# Shaping an antibody against a Sinomonas protease inhibitor

The target is a protease inhibitor I42 family protein from Sinomonas, possibly a single domain of it.

Target sequence: MERTPETHEVRAVDAGAELEVALSSPGGSGYRWELAELGRGTELVTERPVEPSSSATPGSGRLQRFVLRAGAESGVVTFQLRRPWEPHPVRTHAVDIRVHP

The binder is an antibody Fv, starting from: VH: EVQLQESGPSLVKPSQTLSLTCSVTGDSDDDDYWSWIRKFPGNKLEYMGYINDEGKSEYHPSLKSRISITRDTSKNQHYLQLSSVTTEDTATYYCANLDYGYWGEGTLVTVSA VL: DIVLTQSPATLSVTPGDSVSLSCRASQSVGLNLHWYQQKSHESPRLLIKYARALMSGIPSRFSGSGSGTDFTLSINSVETEDFGMYFCQQSYYGPFTFGGGTKLEIK

Predicted structure:
């Protein structure tokens, strides 16, 4: 039985607010975070340019930053950590966006 | 900022090996996928393959028997070799990092007797 | 291989018109569908990533929609600088593939 490790976070925001999701990918491995699913009403505004890690440690990874915009309703956004040519993700991350009434 | 530049011969004879170099300058990190893409006459694009910072390569199945993508980390370069070329390999060749949308300027390679 | 079918092959318009370009995938690619513009004698330029996310520096008249198998690139009020080729590209399954392109040309 395959299991993909999952993490999640909750963000409480006003309708229409922008939020940044920062995800670290392993260094030297070729893995990248990709957007997998958008919740109803949520937009991906942009992915900010990836910045090199400030760590001096070899293989320390890169920080990917996704800017989302909440809609009128709460929803879940899902990200996957994958390499090209590999269909199954090795990790997933869920952002539970809770929109203030 | 990252810049990519292709270099190599613009004319190759049938049955020879096409060899191209991609030189990467700027702030490129070890996690990048370094890709080769070609555009045929008629505007058809084909993803040829990549090499990553672990040295892992993946190739388009139609090219697998005659393609090699390699790298030299000390020179920040990666290389395309395509053996046994025919006139059907005439195309503009690009190196790219598709994750960030960085493309080289492209180099036209003509395969002709 | 995932086949991406773009339509129409050529779209002739007057500056100021609004247009939609279609890309259909032979099987689901989720949101892993990206749009490029390529003008004559230039390298491809990434416009939209993940079907819907506008890249930095791309004019807001460009937008993307869709998921799974059916995708649309929309341009509101086409400007003269927008004429050229448009390609979709999927990154969900290897090998990555491109659509055949739509040529946007002046009427």
């Amino acid at each position: 039985m395959e299991r993909t490790p999952e993490t999640h976070e909750v963000r409480a925001v006003d309708a229409g607010a922008e939020l940044e999701v920062a995800l670290s990918s392993p260094g030297g491995s070729g893995y990248r975070w990709e957007l997998a699913e958008l919740g109803r009403g949520t937009e991906l505004v942009t992915e900010r340019p990836v910045e090199p890690s400030s760590s001096a440690t070899p293989g320390s990874g890169r920080l990917q930053r996704f800017v989302l915009r909440a809609g009128a309703e709460s929803g879940v956004v899902t990200f996957q950590l994958r390499r090209p040519w590999e269909p199954h993700p090795v990790r997933t991350h869920a952002v539970d966006i809770r929109v203030h009434p | 900022e990252v810049q990519l530049q292709e270099s190599g011969p613009s004319l190759v004879k049938p049955s020879q090996t096409l060899s191209l170099t991609c030189s990467v300058t700027g702030d490129s990190d070890d996690d990048d996928y370094w890709s080769w893409i070609r555009k045929f006459p008629g505007n058809k694009l084909e993803y040829m393959g990549y090499i990553n910072d672990e040295g892992k390569s993946e190739y388009h199945p139609s090219l697998k028997s005659r393609i090699s993508i390699t790298r030299d980390t000390s020179k920040n370069q990666h290389y395309l070799q395509l053996s046994s070329v025919t006139t059907e390999d005439t195309a503009t060749y690009y190196c790219a990092n598709l994750d960030y949308g960085y493309w080289g300027e492209g180099t036209l390679v003509t395969v002709s007797a | 291989d995932i086949v991406l079918t773009q339509s129409p092959a050529t779209l002739s318009v007057t500056p100021g018109d609004s247009v939609s370009l279609s890309c259909r995938a032979s099987q689901s690619v989720g949101l892993n569908l990206h749009w490029y513009q390529q003008k004559s004698h230039e390298s491809p330029r990434l416009l939209i990533k993940y079907a819907r996310a506008l890249m930095s520096g791309i004019p807001s008249r460009f937008s993307g929609s869709g998921s799974g198998t059916d995708f649309t690139l929309s341009i509101n009020s086409v400007e003269t600088e927008d004429f050229g080729m448009y390609f979709c590209q999927q990154s969900y399954y290897g090998p990555f593939t491109f659509g055949g392109g739509t040529k946007l040309e002046i009427k």

The target's site spans strands carrying R32, E34 to L38, L44 to E47, R62 and R82, and loops at G28 to G30 and R83 to E86. Antibody residues are marked VH or VL and numbered sequentially along each chain.

All structures and outcomes here are computed, not measured: each effect comes from comparing how a structure prediction model rates two interfaces. Each design is built on and compared with the best so far, called the reference.

## Design 1: VL Y93->F, VL P95->N

VL Y93 rests on target P87, and VL P95 on target W85. What happens with phenylalanine and asparagine in their places?

Prediction: The design ranks far lower, and the model cannot place the antibody confidently. Losing proline's rigidity may unsettle the loop, but neither swap is tested alone.

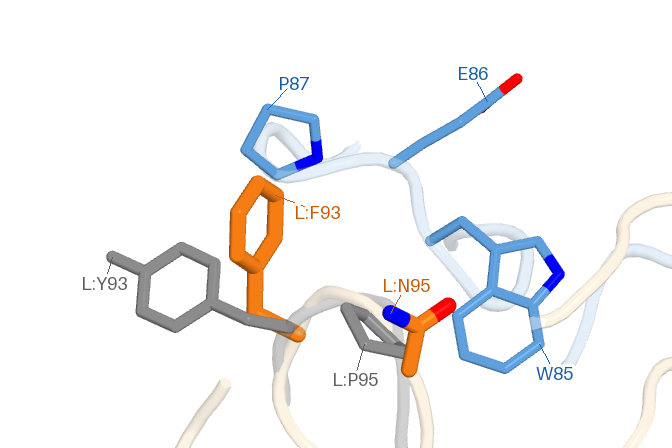
VL Y93->F and P95->N near target W85, E86 and P87, with old side chains gray, new ones orange and target residues blue. Throughout, dashed lines are the polar contacts of just the one model drawn; the description keeps to bonds found in a majority of the models.

## Design 2: VL N32->Y, VL G94->L

VL N32 grazes target E34 and L35, while VL G94 brushes target W85. How do larger side chains fare?

Prediction: The modelled interface deteriorates sharply. No reliable complex emerges, perhaps because one or both positions lack room.

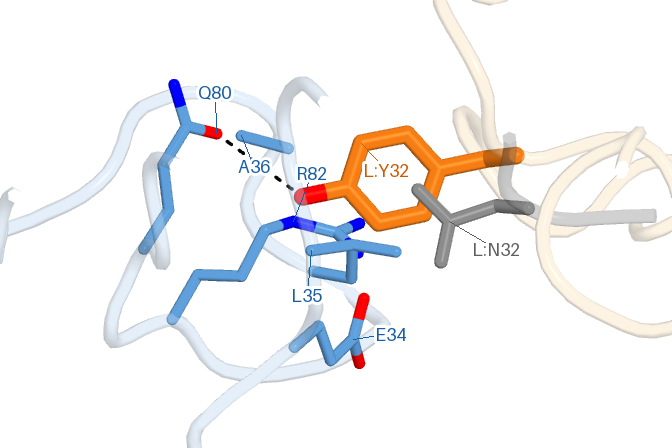
VL N32->Y beside target E34, L35 and R82.

## Design 3: VL Y92->R

VL Y92 hydrogen-bonds through its backbone to target R82. What does arginine do here?

Prediction: The swap is predicted to strengthen binding and enters the reference. VL R92 keeps that bond and adds one to the backbone of target P87. Bonds also form from VL N32 to target E34 and from the VL S91 backbone to target R82. These gains apparently outweigh placing a positive charge near target R82.

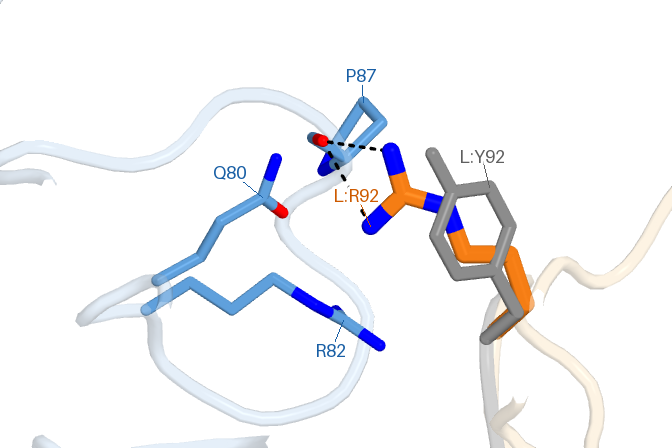
VL Y92->R with target Q80, R82 and P87.

## Design 4: VL N32->L

VL N32 now hydrogen-bonds to target E34. What if it becomes leucine, similar in size but nonpolar?

Prediction: The modelled interface improves, and the swap is kept. Leucine lies against target E34, suggesting that a snug fit matters more here than the hydrogen bond.

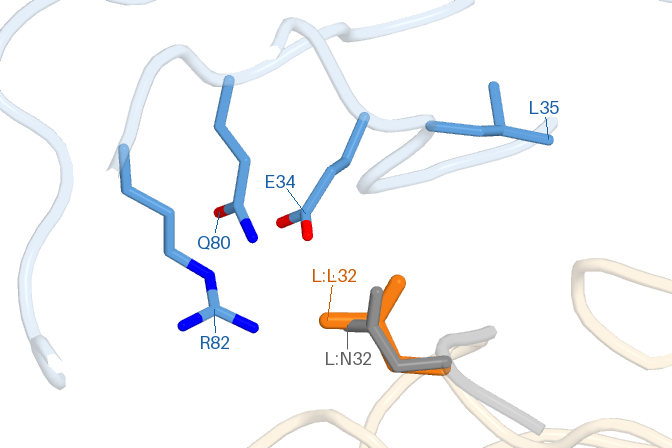
VL N32->L among target E34, L35, Q80 and R82.

## Design 5: VH E54->S, VH E58->D, VL A53->L

VH E54 contacts target G28 and S29, VH E58 target W85, and VL A53 target L44. What comes of shortening the first two and enlarging the third?

Prediction: The design ranks higher and becomes the reference. VH S54 loses steady contact, VH D58 stays on target W85, and VL L53 covers target L44, V45 and T46. The broader packing may help, though the three swaps share the credit.

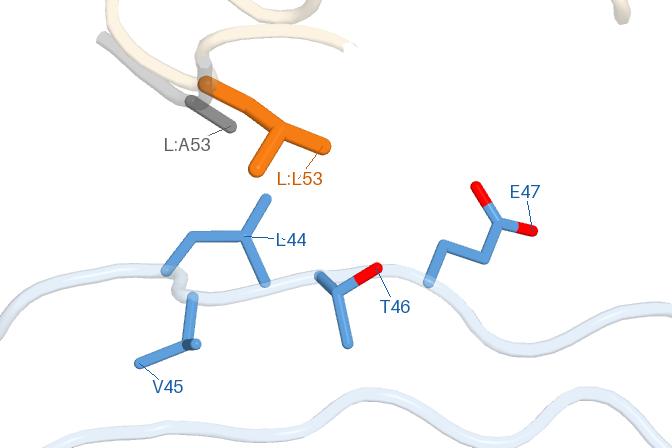
VL A53->L beside target L44 to E47.

## Design 6: VH N52->D, VH Y100->D, VL G94->S

VH N52 has no lasting contact, VH Y100 skims target V50 and R62, and VL G94 skims target W85. How do two aspartates and a serine compare?

Prediction: The predicted effect is strongly negative. VH D52 grazes target S29 and G30, VH D100 has no stable partner, and VL S94 presses on target W85. VH D31 loses its salt bridge to target R32, suggesting a shifted fit.

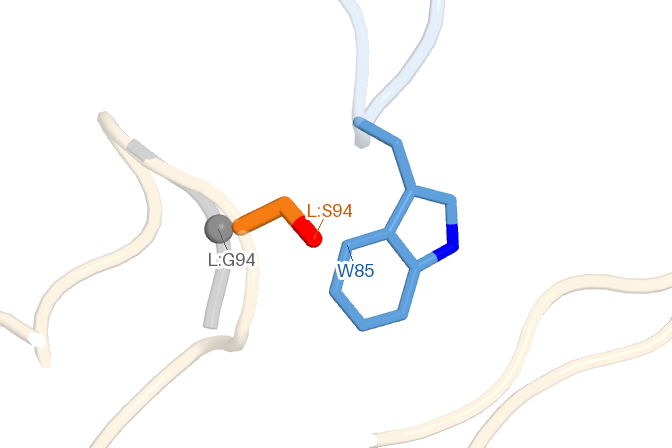
VL G94->S next to target W85.

## Design 7: VH Y33->S

VH Y33 lies against target G30, R32 and P84 and hydrogen-bonds to that glycine's backbone. What follows when serine offers a hydroxyl without the ring?

Prediction: The antibody is far less likely to bind, by the model. Serine hardly reaches target P84, and VH D31 loses its bonds to target R32. The ring probably braces both target loops and steadies its neighbours.

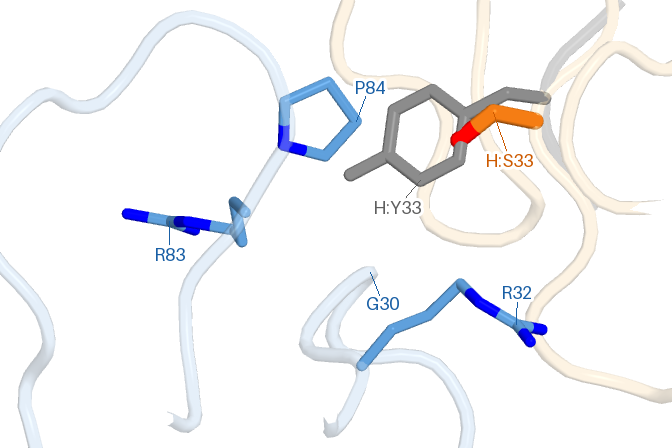
VH Y33->S amid target G30, R32, R83 and P84.

## Design 8: VH K56->D, VL G30->L, VL G94->S

Neither VH K56 nor VL G30 engages the target consistently, and VL G94 just reaches target W85. What do a charge reversal and two added side chains bring?

Prediction: The design ranks lower. VL L30 brushes target A36 and Q80, VL S94 meets target W85, and VL R92 loses its bond to target P87. This design alone cannot single out a cause.

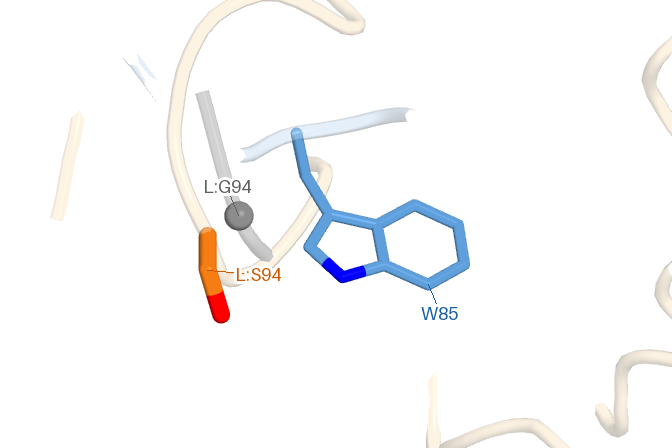
VL G94->S and target W85.

## Design 9: VH Y33->E, VL L31->R, VL Y50->F

VH Y33 spans target G30, R32 and P84. VL L31 touches target L35 and E37, and VL Y50 target E34, L35 and L44. What happens on adding two charges and trimming a hydroxyl?

Prediction: Binding is predicted to weaken greatly, with no dependable placement. Losing the VH Y33 ring is a plausible cause, given design 7.

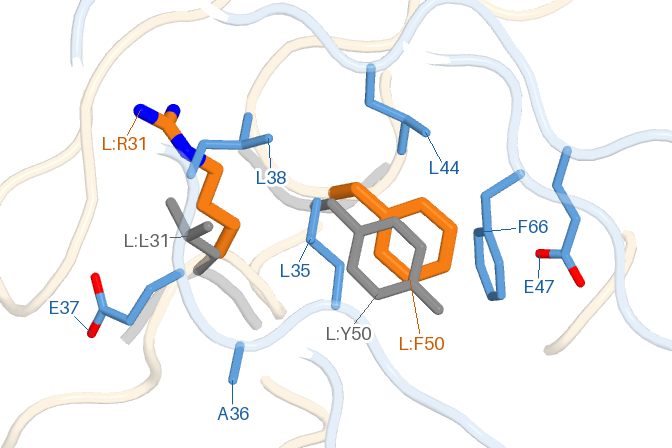
VL Y50->F and L31->R near target L35, E37, L38 and L44.

## Design 10: VH K56->D, VL G30->L

VH K56 and VL G30 lack steady partners. How do their swaps fare while VL G94 stays glycine?

Prediction: The ranking is about level, so the reference stands. VL L30 settles on target A36, while VL R92 loses its bond to target P87. Design 8 differs only by VL G94->S, which implicates serine in that decline.

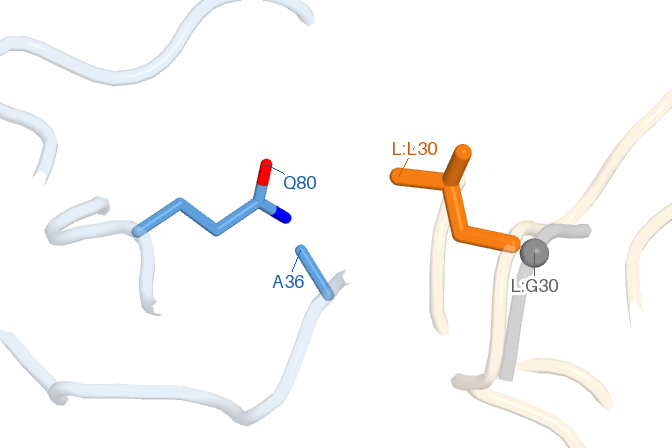
VL G30->L near target A36 and Q80.

## Design 11: VH D58->E, VL L53->A, VL F96->Y

VH D58 touches target W85, VL L53 target L44 to T46, and VL F96 target P84 and W85. What do two reversions and an added hydroxyl do?

Prediction: The predicted effect is neutral, and nothing is kept. VH E58 and VL Y96 contact target W85, and VL A53 reaches only target L44. The wider reach of VL L53 thus seems dispensable in this combination.

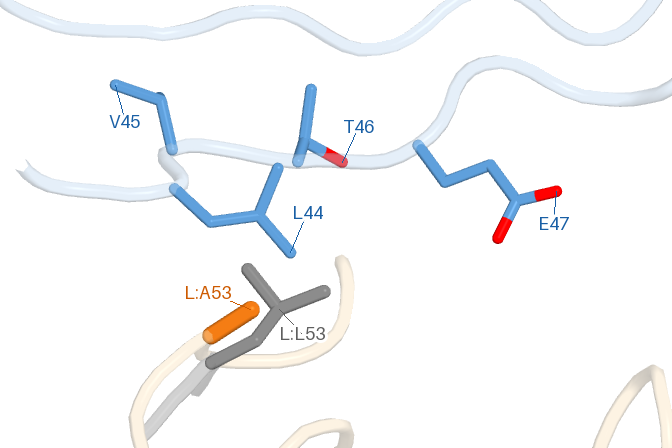
VL L53->A alongside target L44 to E47.

## Design 12: VH D29->V, VL G94->S

VH D29 has no regular contact, and VL G94 lightly touches target W85. What if they become valine and serine?

Prediction: The modelled interface deteriorates markedly. VL S94 again meets target W85, and VH D31 lets go of target G28 and G30. Serine may nudge the antibody out of position, and valine may add to the cost.

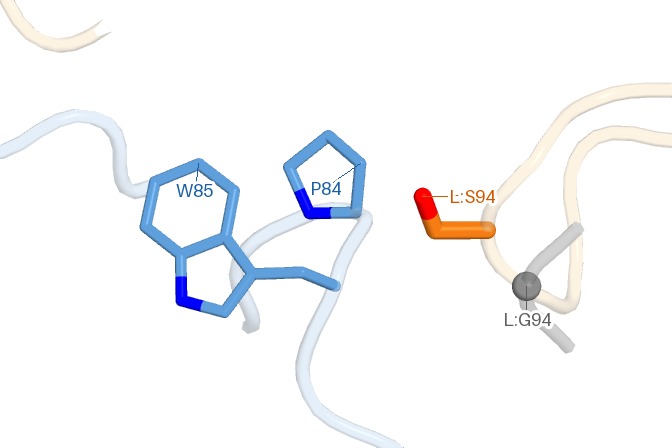
VL G94->S by target P84 and W85.

## Design 13: VL L31->F, VL K49->S, VL Y50->R

VL L31 contacts target L35 and E37, VL K49 forms a salt bridge with target E47, and VL Y50 covers target E34, L35 and L44. What comes of relocating ring and charge?

Prediction: These swaps are predicted to weaken binding. VL F31 touches target L35 and L38, VL S49 disengages, and VL R50 takes over the salt bridge. Tyrosine's packing disappears, along with that of VL L53 on target L44 and V45, so lost nonpolar cover is a likely reason.

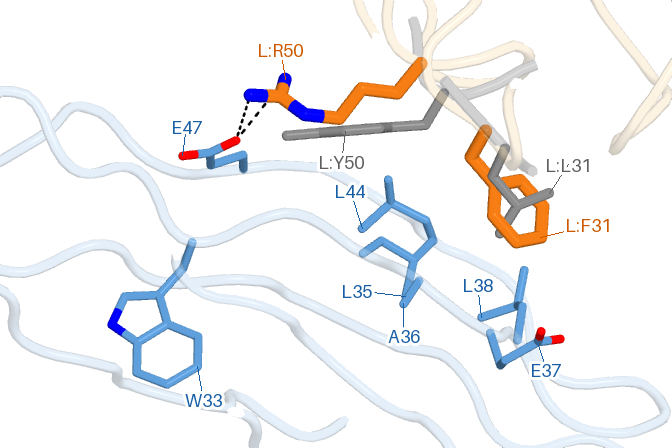
VL Y50->R and L31->F facing target L35, L38, L44 and E47.

## Design 14: VL G30->L

VL G30 makes no sustained contact. What does leucine do by itself?

Prediction: The modelled interface is about as good as before, and the reference stays. Packing on target A36 is gained, perhaps offset by the lost bond between VL R92 and target P87.

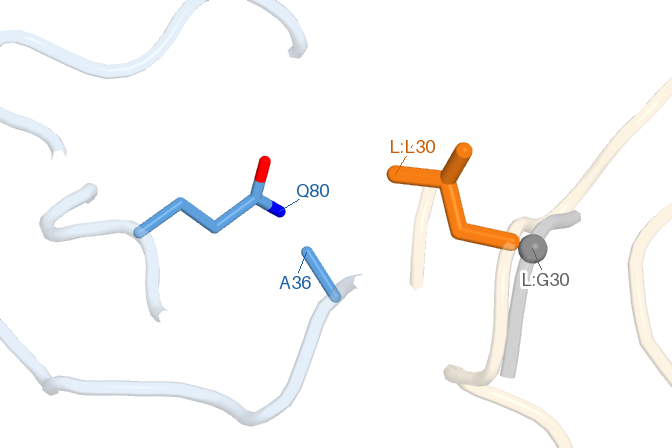
VL G30->L with target A36 and Q80.

## Design 15: VL S91->T, VL Y93->I, VL P95->L

The VL S91 backbone bonds to target R82, while VL Y93 and P95 rest on target P87 and W85 respectively. How do branched side chains compare?

Prediction: The predicted effect is negative. VL T91 and L95 keep those contacts, but VL I93 leaves target P87 and VL R92 loses its backbone bond to target R82. The loop's shape has probably changed.

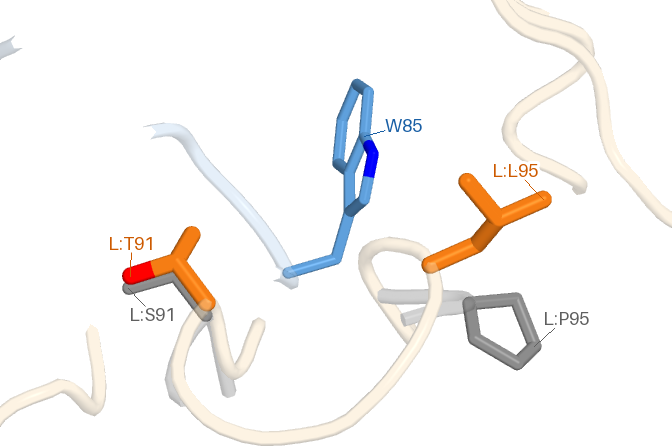
VL S91->T and P95->L around target W85.

## Design 16: VH N52->D

VH N52 has no consistent partner on the target. What does a negative charge change?

Prediction: The design ranks about the same and is set aside. VH D52 meets target G30 and VH Y50 engages target P84, but VH D31 loses its salt bridge to target R32, possibly an even trade.

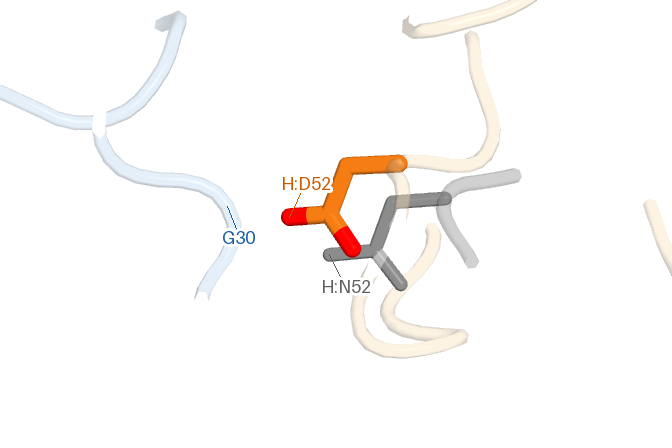
VH N52->D beside target G30.

## Design 17: VH Y100->D, VL G30->L

VH Y100 only brushes target V50 and R62, and VL G30 is unengaged. How do aspartate and leucine fare together?

Prediction: The antibody is more likely to bind, by the model, and becomes the reference. VL L30 sits on target A36, and VH Y50 gains packing and a hydrogen bond at target P84. Since leucine alone is neutral, VH Y100->D appears to make the difference in this pairing. It has no steady contact to explain why, though distant attraction to the target's arginines is possible.

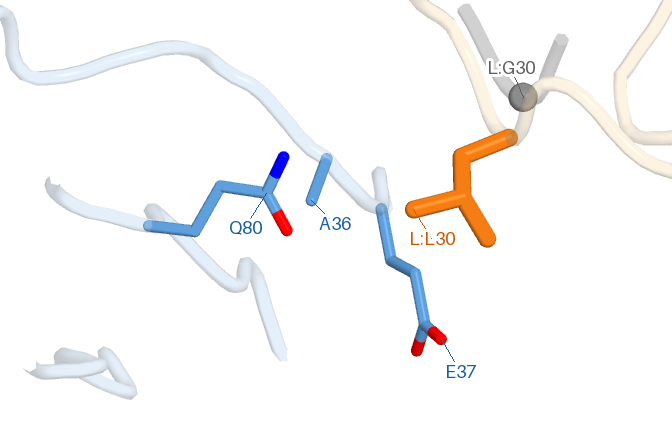
VL G30->L near target A36, E37 and Q80.

## Design 18: VH D29->V, VH Y33->D, VL G94->T

VH D29 now forms a salt bridge with target R62, VH Y33 contacts target G30, R32 and P84, and VL G94 grazes target W85. What follows from swapping all three?

Prediction: The design ranks far lower, and the model finds no convincing arrangement. The lost salt bridge, the missing ring and crowding at target W85 could each contribute.

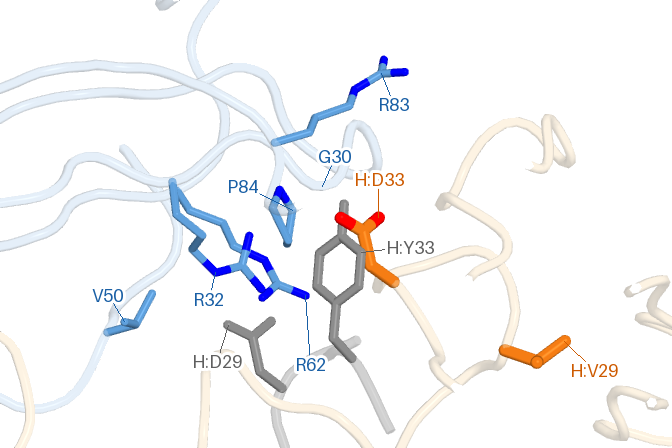
VH Y33->D and D29->V with target G30, R32, R62 and P84.

## The resulting antibody

Design 17 is the best overall, ranking far above the start with a confidently predicted interface. It carries VH E54->S, E58->D and Y100->D, plus VL G30->L, N32->L, A53->L and Y92->R.

Final sequence: VH: EVQLQESGPSLVKPSQTLSLTCSVTGDSDDDDYWSWIRKFPGNKLEYMGYINDSGKSDYHPSLKSRISITRDTSKNQHYLQLSSVTTEDTATYYCANLDDGYWGEGTLVTVSA VL: DIVLTQSPATLSVTPGDSVSLSCRASQSVLLLLHWYQQKSHESPRLLIKYARLLMSGIPSRFSGSGSGTDFTLSINSVETEDFGMYFCQQSRYGPFTFGGGTKLEIK

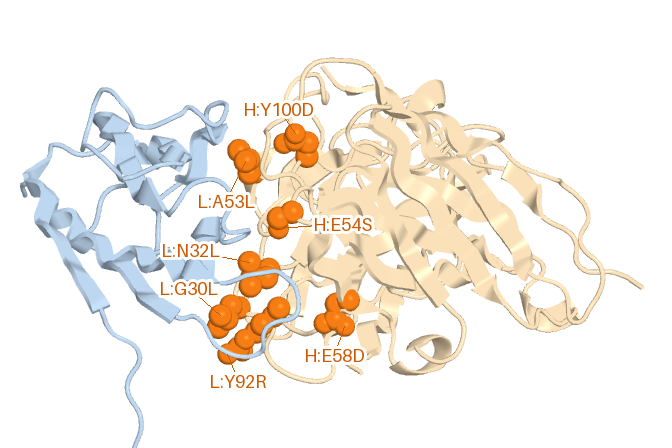
The final complex, with the target pale blue, the antibody pale orange and side chains that differ from the start as orange spheres.

## What this target wants

The predictions favor tyrosine at VH 33, bridging target G30, R32 and P84, with the acidic VH D29, D31 and D99 facing target R32 and R62. Around target W85, the best model retains the rings of VH Y47, VH Y50, VL P95 and VL F96, with glycine at VL 94 apparently leaving room.

Along the strands, they favor packing from VL L31, L32 and Y50 over target E34 to L38 and L44, with VL K49 pairing with target E47. Arginine is preferred at VL 92, where the loop's backbone bonds to target R82. VL 30, VH 52 and VH 56 appear more tolerant.

They argue against a small or acidic residue at VH 33 and against adding a side chain at VL 94. Replacing VL P95 or VL Y50 also looks risky, though that evidence comes only from combined swaps.